The starting design was an 89-residue helical minibinder set against the putative catalytic core domain of a MazG NTP pyrophosphohydrolase from a Candidatus Lokiarchaeota archaeon. All structures and outcomes here are a model's predictions, plausible but untested by experiment.

Target: MKKEDITEYCYALRLKDITLGFLSILNRFEDYYQENTNPPDHDKVLSWILGSLLSQINEIISNKEKHPDILEVYNALEDLINFINELGENIDFKVLQEKVREISIKNMNNLAKLSEKNDL

Starting binder: SKEELEKLIDEKVEAVAEANKRQYNLLLSEDSEVSKEKVDKLNIKEAKVMVARELYGDAVYDVDELEDQAKTLGISADELQEAINKLLN

The binder lay across the target's helices, using mainly its first two helices. Helix 1 covered the target around K16, L20 and I105, while helix 2 ran from the target's M108 toward I6. Each trial mutated the best binder so far, called the reference.

Trial 1 combined L27Y, E33I and N89G, and predicted affinity fell sharply. The binder's L27 had nestled against the target's L20, S104 and I105, whereas E33 and N89 only grazed the target. The variant could not be placed reliably. Tyrosine may be too bulky for the leucine's site, although it was not tested alone.

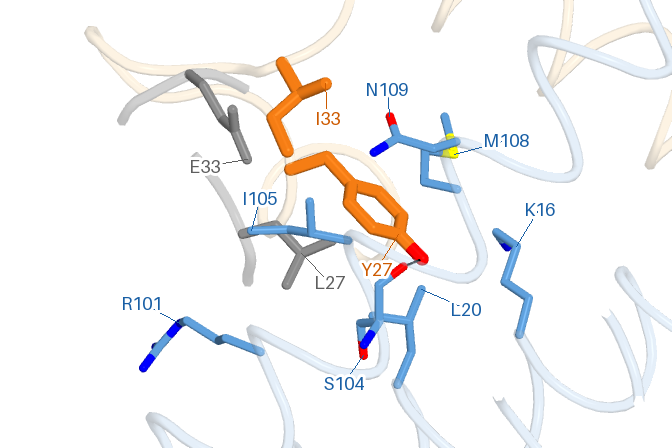
L27Y and E33I near the target's L20, S104 and I105, with old side chains gray, new ones orange and target residues blue. Each close-up shows one of several predicted models, with close polar atoms joined by dashes; the text counts only contacts that most of the models share.

In trial 2, Y61D with D78E was predicted to be affinity-neutral, and neither was kept. In a binder loop, Y61 had rested on the target's I6. The aspartate instead touched the target's T7 and made a backbone hydrogen bond to it, perhaps an even exchange. Position 78, in helix 4, had no lasting contact either way.

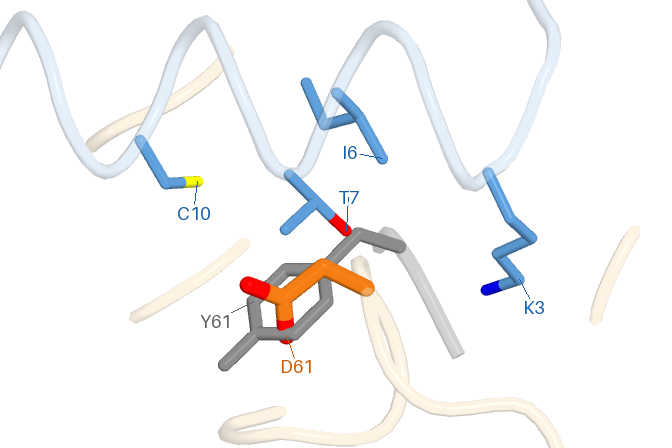
Y61D beside the target's K3, I6 and T7.

After N20W, L42F and E46Y in trial 3, modelled affinity was greatly reduced. The binder's N20 had hydrogen-bonded to the target's K16, E46 had lain against L13 and K16, and L42 against M108, L111 and A112. No dependable pose emerged, possibly because the aromatic rings crowded a close-fitting surface.

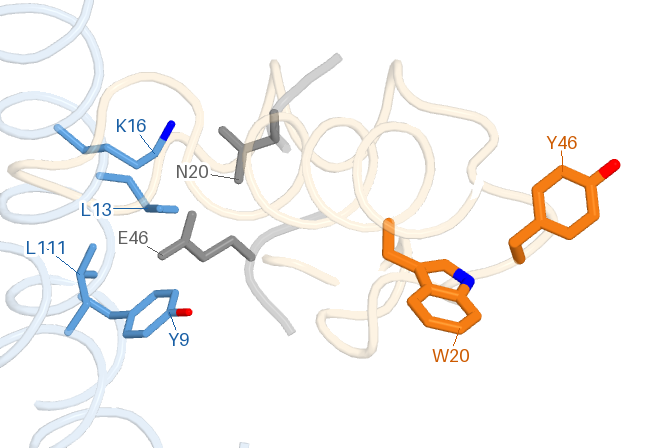
E46Y and N20W laid onto the earlier pose, near the target's Y9, L13 and K16.

With L42I and L88F in trial 4, binding was expected to decrease relative to the reference. The binder's L88 had touched the target's M1, and the new arrangement was uncertain. Isoleucine is as hydrophobic as leucine but branches nearer the backbone, which may suit the target's M108 patch less well.

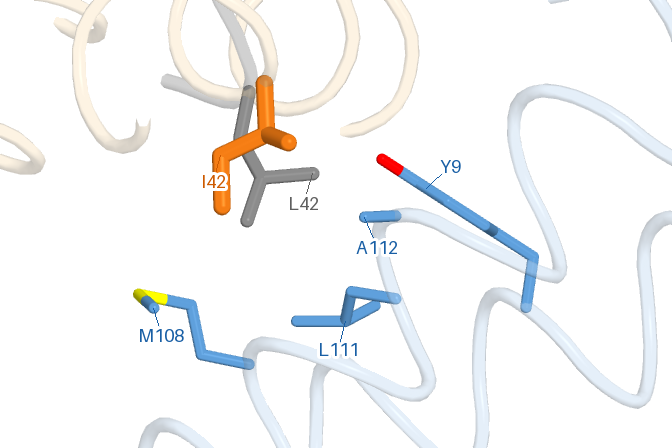
L42I facing the target's M108, L111 and A112.

Trial 5 paired L42I with K45H, and the variant probably bound much less strongly. In helix 2, K45 had reached out to hydrogen-bond with the target's S115 and the backbone of L120. Histidine is shorter and mostly uncharged, so it might miss those partners, but no reliable complex was available to show this.

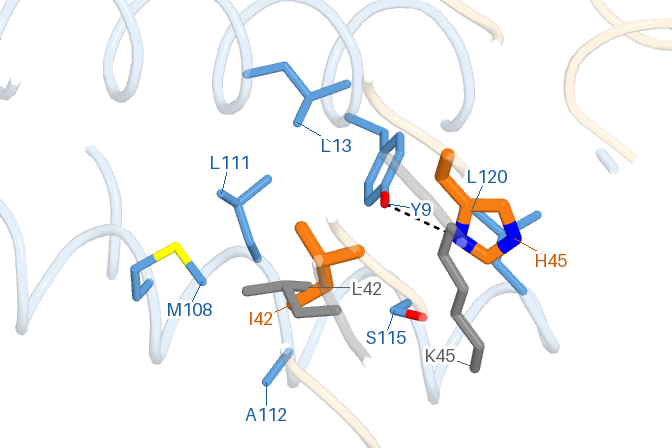
L42I and K45H near the target's M108, S115 and L120.

For L42I with E46R in trial 6, affinity was estimated to be far lower than the reference's. The binding mode was unresolved. Arginine would put a positive charge where the binder's glutamate had lain beside the target's K16, a plausible repulsion that cannot be separated from the effect of L42I.

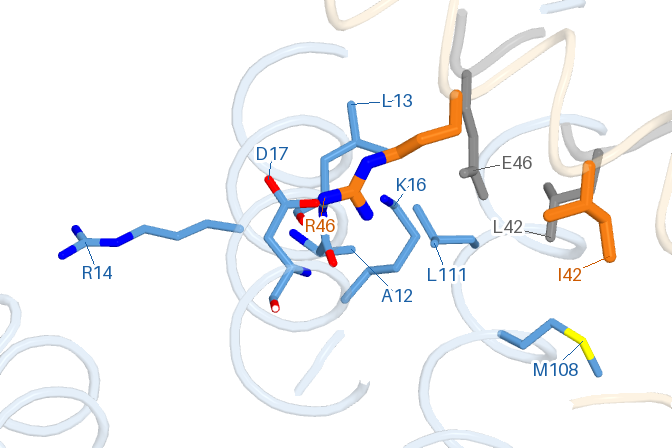
L42I and E46R overlaid on the earlier pose, with the target's L13, K16 and M108.

Trial 7 introduced V49W and M50W, and predicted affinity decreased. In helix 2, V49 had fitted against the target's I6, Y9 and L13, while M50 brushed L13 and K16. The model found no convincing placement, perhaps because adjacent tryptophans needed more room than this surface offered.

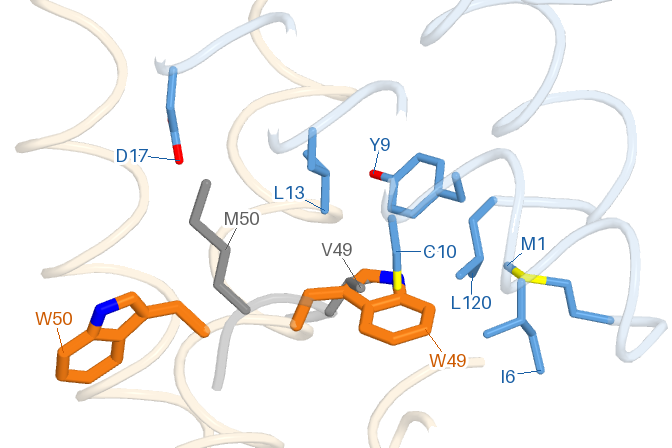
V49W and M50W near the target's I6, Y9 and L13.

In trial 8, E33K, N43I and D78E together were predicted to enhance affinity, and this variant became the reference. The binder's loop residue 33 gave up its glancing contact with the target's I105, and none of the new side chains touched the target steadily. Elsewhere, the binder's Q23 gained a hydrogen bond to the target's D17, E46 went from simply touching K16 to forming a salt bridge with it, and D62 met K3, while L88 loosened from M1. The benefit seems indirect and cannot be assigned to one mutation.

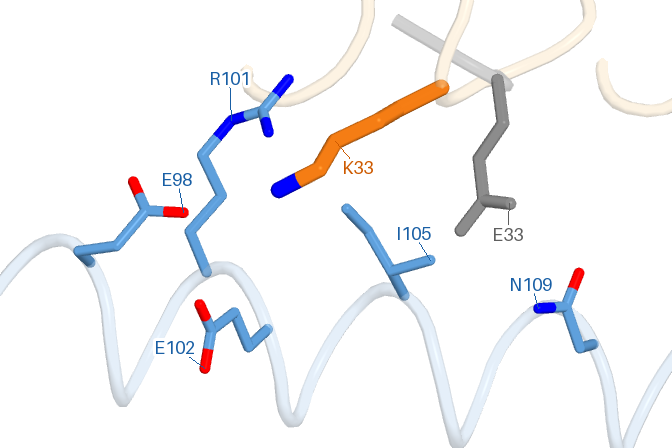
E33K near the target's R101, E102 and I105.

After L26Y, L27D and R53L in trial 9, computed affinity was much reduced. The binder's helix 1 leucines had covered the target's L20, S24 and I105, and R53 in helix 2 had lain on C10. No trustworthy pose remained. Burying an aspartate against L20 and I105 would be costly, which is one possible cause.

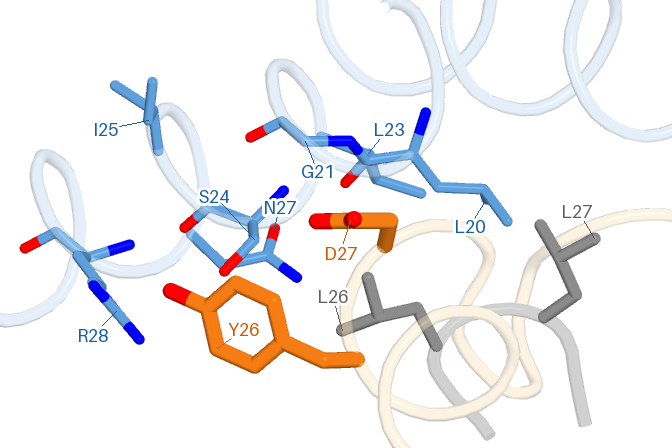
L27D and L26Y placed on the earlier pose, near the target's L20, L23 and S24.

With V16L and Y61D in trial 10, binding was expected to increase, and both were carried into a new reference. Binder position 16, in helix 1, had no stable target contact before or after. Position 61 left the target's K3 and I6 and only skimmed T7. Meanwhile, the binder's K45 traded the target's L120 for a salt bridge with D119, V49 reached M1, and Q23 slipped off L20. Since Y61D had been part of a neutral pair earlier, V16L or the changed background may have mattered, though the mutated residues' own contacts do not explain the gain.

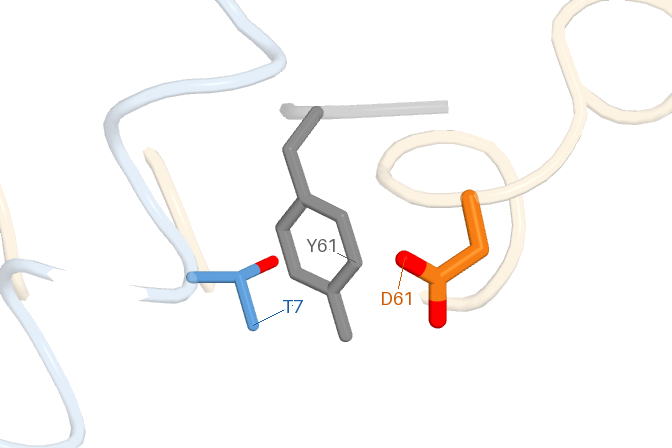
Y61D beside the target's T7, with the old binder laid onto the new pose.

The Q23L and V49I variant of trial 11 probably bound far less strongly. Leucine could not reproduce the hydrogen bonds from the binder's Q23 to the target's K16 and D17, and isoleucine added bulk where V49 met M1 and Y9. Either could account for the lack of a well-defined complex.

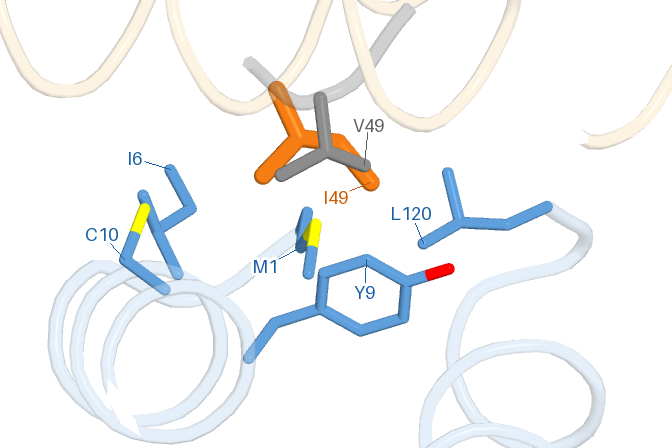
V49I among the target's M1, I6 and Y9.

For V49T with Y56H in trial 12, estimated affinity was far below the reference's. Threonine, valine's polar look-alike, kept the target's Y9 but lost M1. At binder position 56 in helix 2, histidine no longer held the target's K3 and I6 as tyrosine had. The binder's E46 also left Y9, R53 left I6, and A59 lost its backbone hydrogen bond to K3, suggesting that this end had loosened.

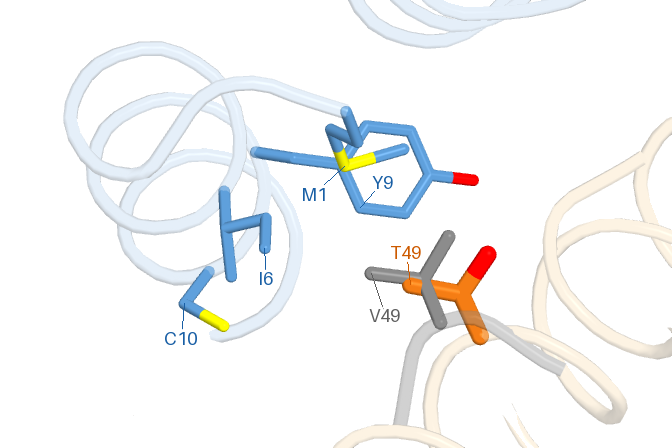
V49T near the target's M1, I6 and Y9.

Trial 13 brought together Y24K, V60I and L88D, and predicted affinity dropped steeply. The binder's Y24 had spanned the target's K16, L20 and M108, while V60 sat on I6 and L88 was peripheral. The variant's position was uncertain, but lysine would replace a broad ring with a positive charge beside the target's K16.

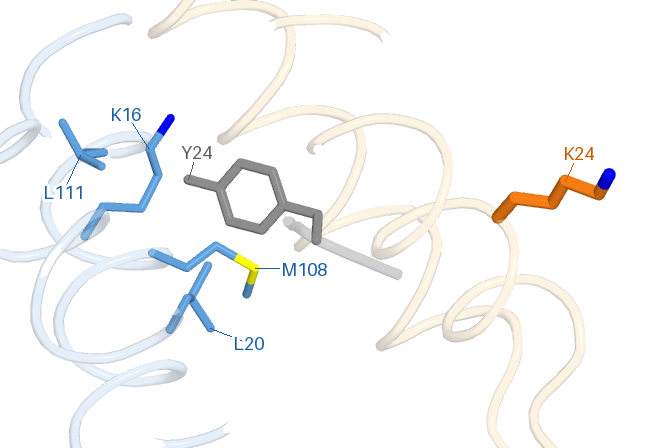
Y24K superimposed on the earlier pose, with the target's K16, L20 and M108.

In trial 14, N20Y, L42I and V49E were modelled as strongly affinity-reducing, with no credible pose. Together they replaced the binder's small hydrogen-bonding partner for the target's K16, reshaped the contact with M108, and put a charge against M1 and Y9. Any of these could have contributed.

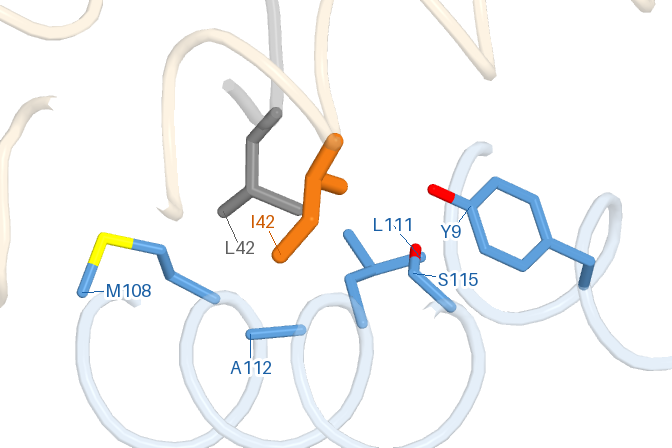
L42I laid onto the earlier pose, facing the target's M108, L111 and A112.

After N20G and K38N in trial 15, predicted affinity was heavily reduced. Glycine lost the hydrogen bond to the target's K16, and in helix 2 the shorter asparagine lost lysine's hydrogen bond to N109 and contact with A112. The binder shifted, its L26 and L27 losing their backbone hydrogen bonds to the target's R101, and L27 leaving I105. The original polar contacts may have helped hold it in register.

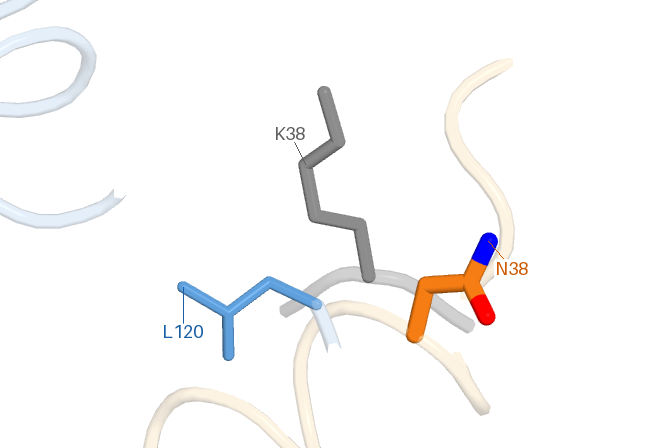
K38N and the target's L120, with the old binder laid onto the new pose.

With L27F, V49K and Y56E in trial 16, binding was expected to fall far below the reference. No placement was dependable. Phenylalanine enlarged the binder side chain beside the target's L20 and I105, while the new charges faced the largely hydrophobic surface of M1, I6 and Y9, where burial would probably be unfavorable.

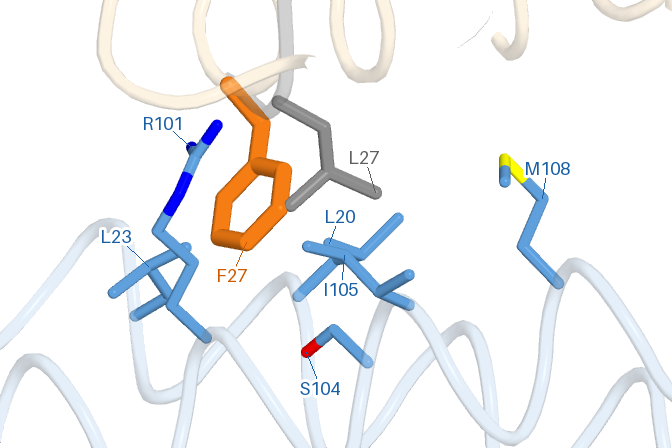
L27F overlaid on the earlier pose, near the target's L20, S104 and I105.

The V34F and E46M variant of trial 17 probably bound much more weakly, and its pose was unresolved. The binder's loop residue V34 had tucked against the target's I105 and M108, where a ring may not fit. Methionine could in principle cover the target's Y9 and L13 as E46 had, but could not form the salt bridge with K16.

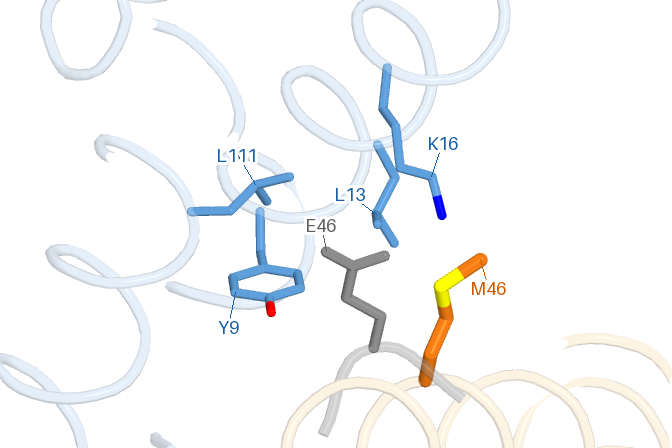
E46M on the earlier pose, beside the target's Y9, L13 and K16.

For L26F, V49T and Y56W in trial 18, affinity was estimated to be much lower than the reference's. The binder's F26 exchanged the target's L20 for L23 while keeping S24 and R101, T49 exchanged M1 for I6, and W56 kept I6 but lost K3. The binder's Q23 gained contact with L20 and V60 with K3, but A59 lost its backbone hydrogen bond to K3. These modest rearrangements do not clearly explain so large a loss.

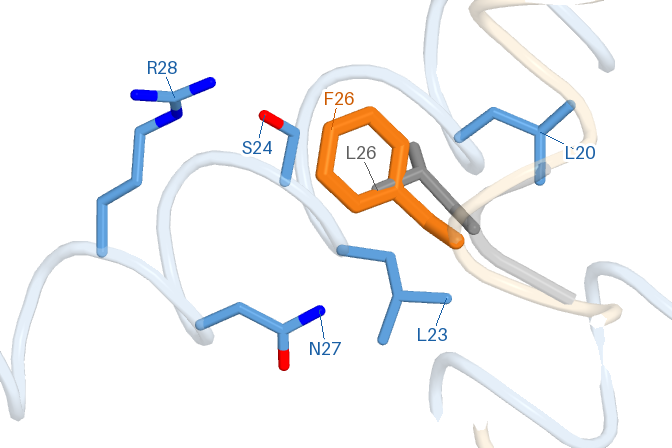
L26F near the target's L20, L23 and S24.

The best design overall came from trial 10 and carried V16L, E33K, N43I, Y61D and D78E. Its interface was modelled with confidence, and it was predicted to bind far better than the start.

Final binder: SKEELEKLIDEKVEALAEANKRQYNLLLSEDSKVSKEKVDKLIIKEAKVMVARELYGDAVDDVDELEDQAKTLGISAEELQEAINKLLN

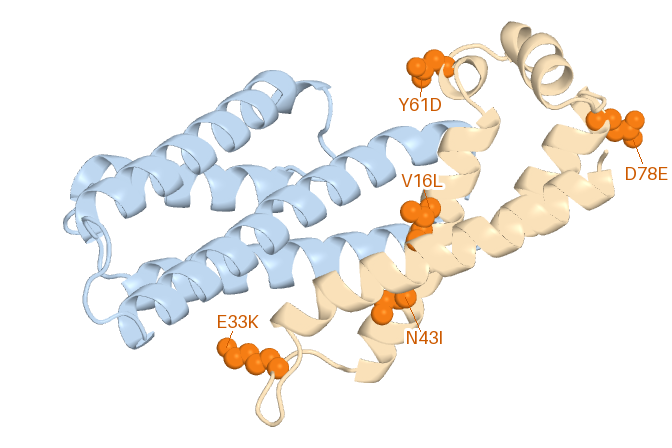
The final complex, with the target pale blue, the binder pale orange and side chains that differ from the start as orange spheres.

For this target, the predictions favor keeping the central contacts and varying their surroundings, although mutations always came in groups, so single-position preferences are inferences. On the binder, they favor leucines at 26, 27 and 42, tyrosine at 24 and valine at 34 to cover the target's surface around L20, I105 and M108. Small, nonpolar V49 and aromatic Y56 suit the target's N-terminal end. The preferred polar partners are the binder's N20, Q23 and E46 for the target's K16 and D17, with long lysines at 38 and 45 to reach N109 and D119. The predictions argue against extra bulk or charge in the hydrophobic contacts, against removing those polar partners, and against assuming that similar side chains, such as leucine and isoleucine at 42, are interchangeable.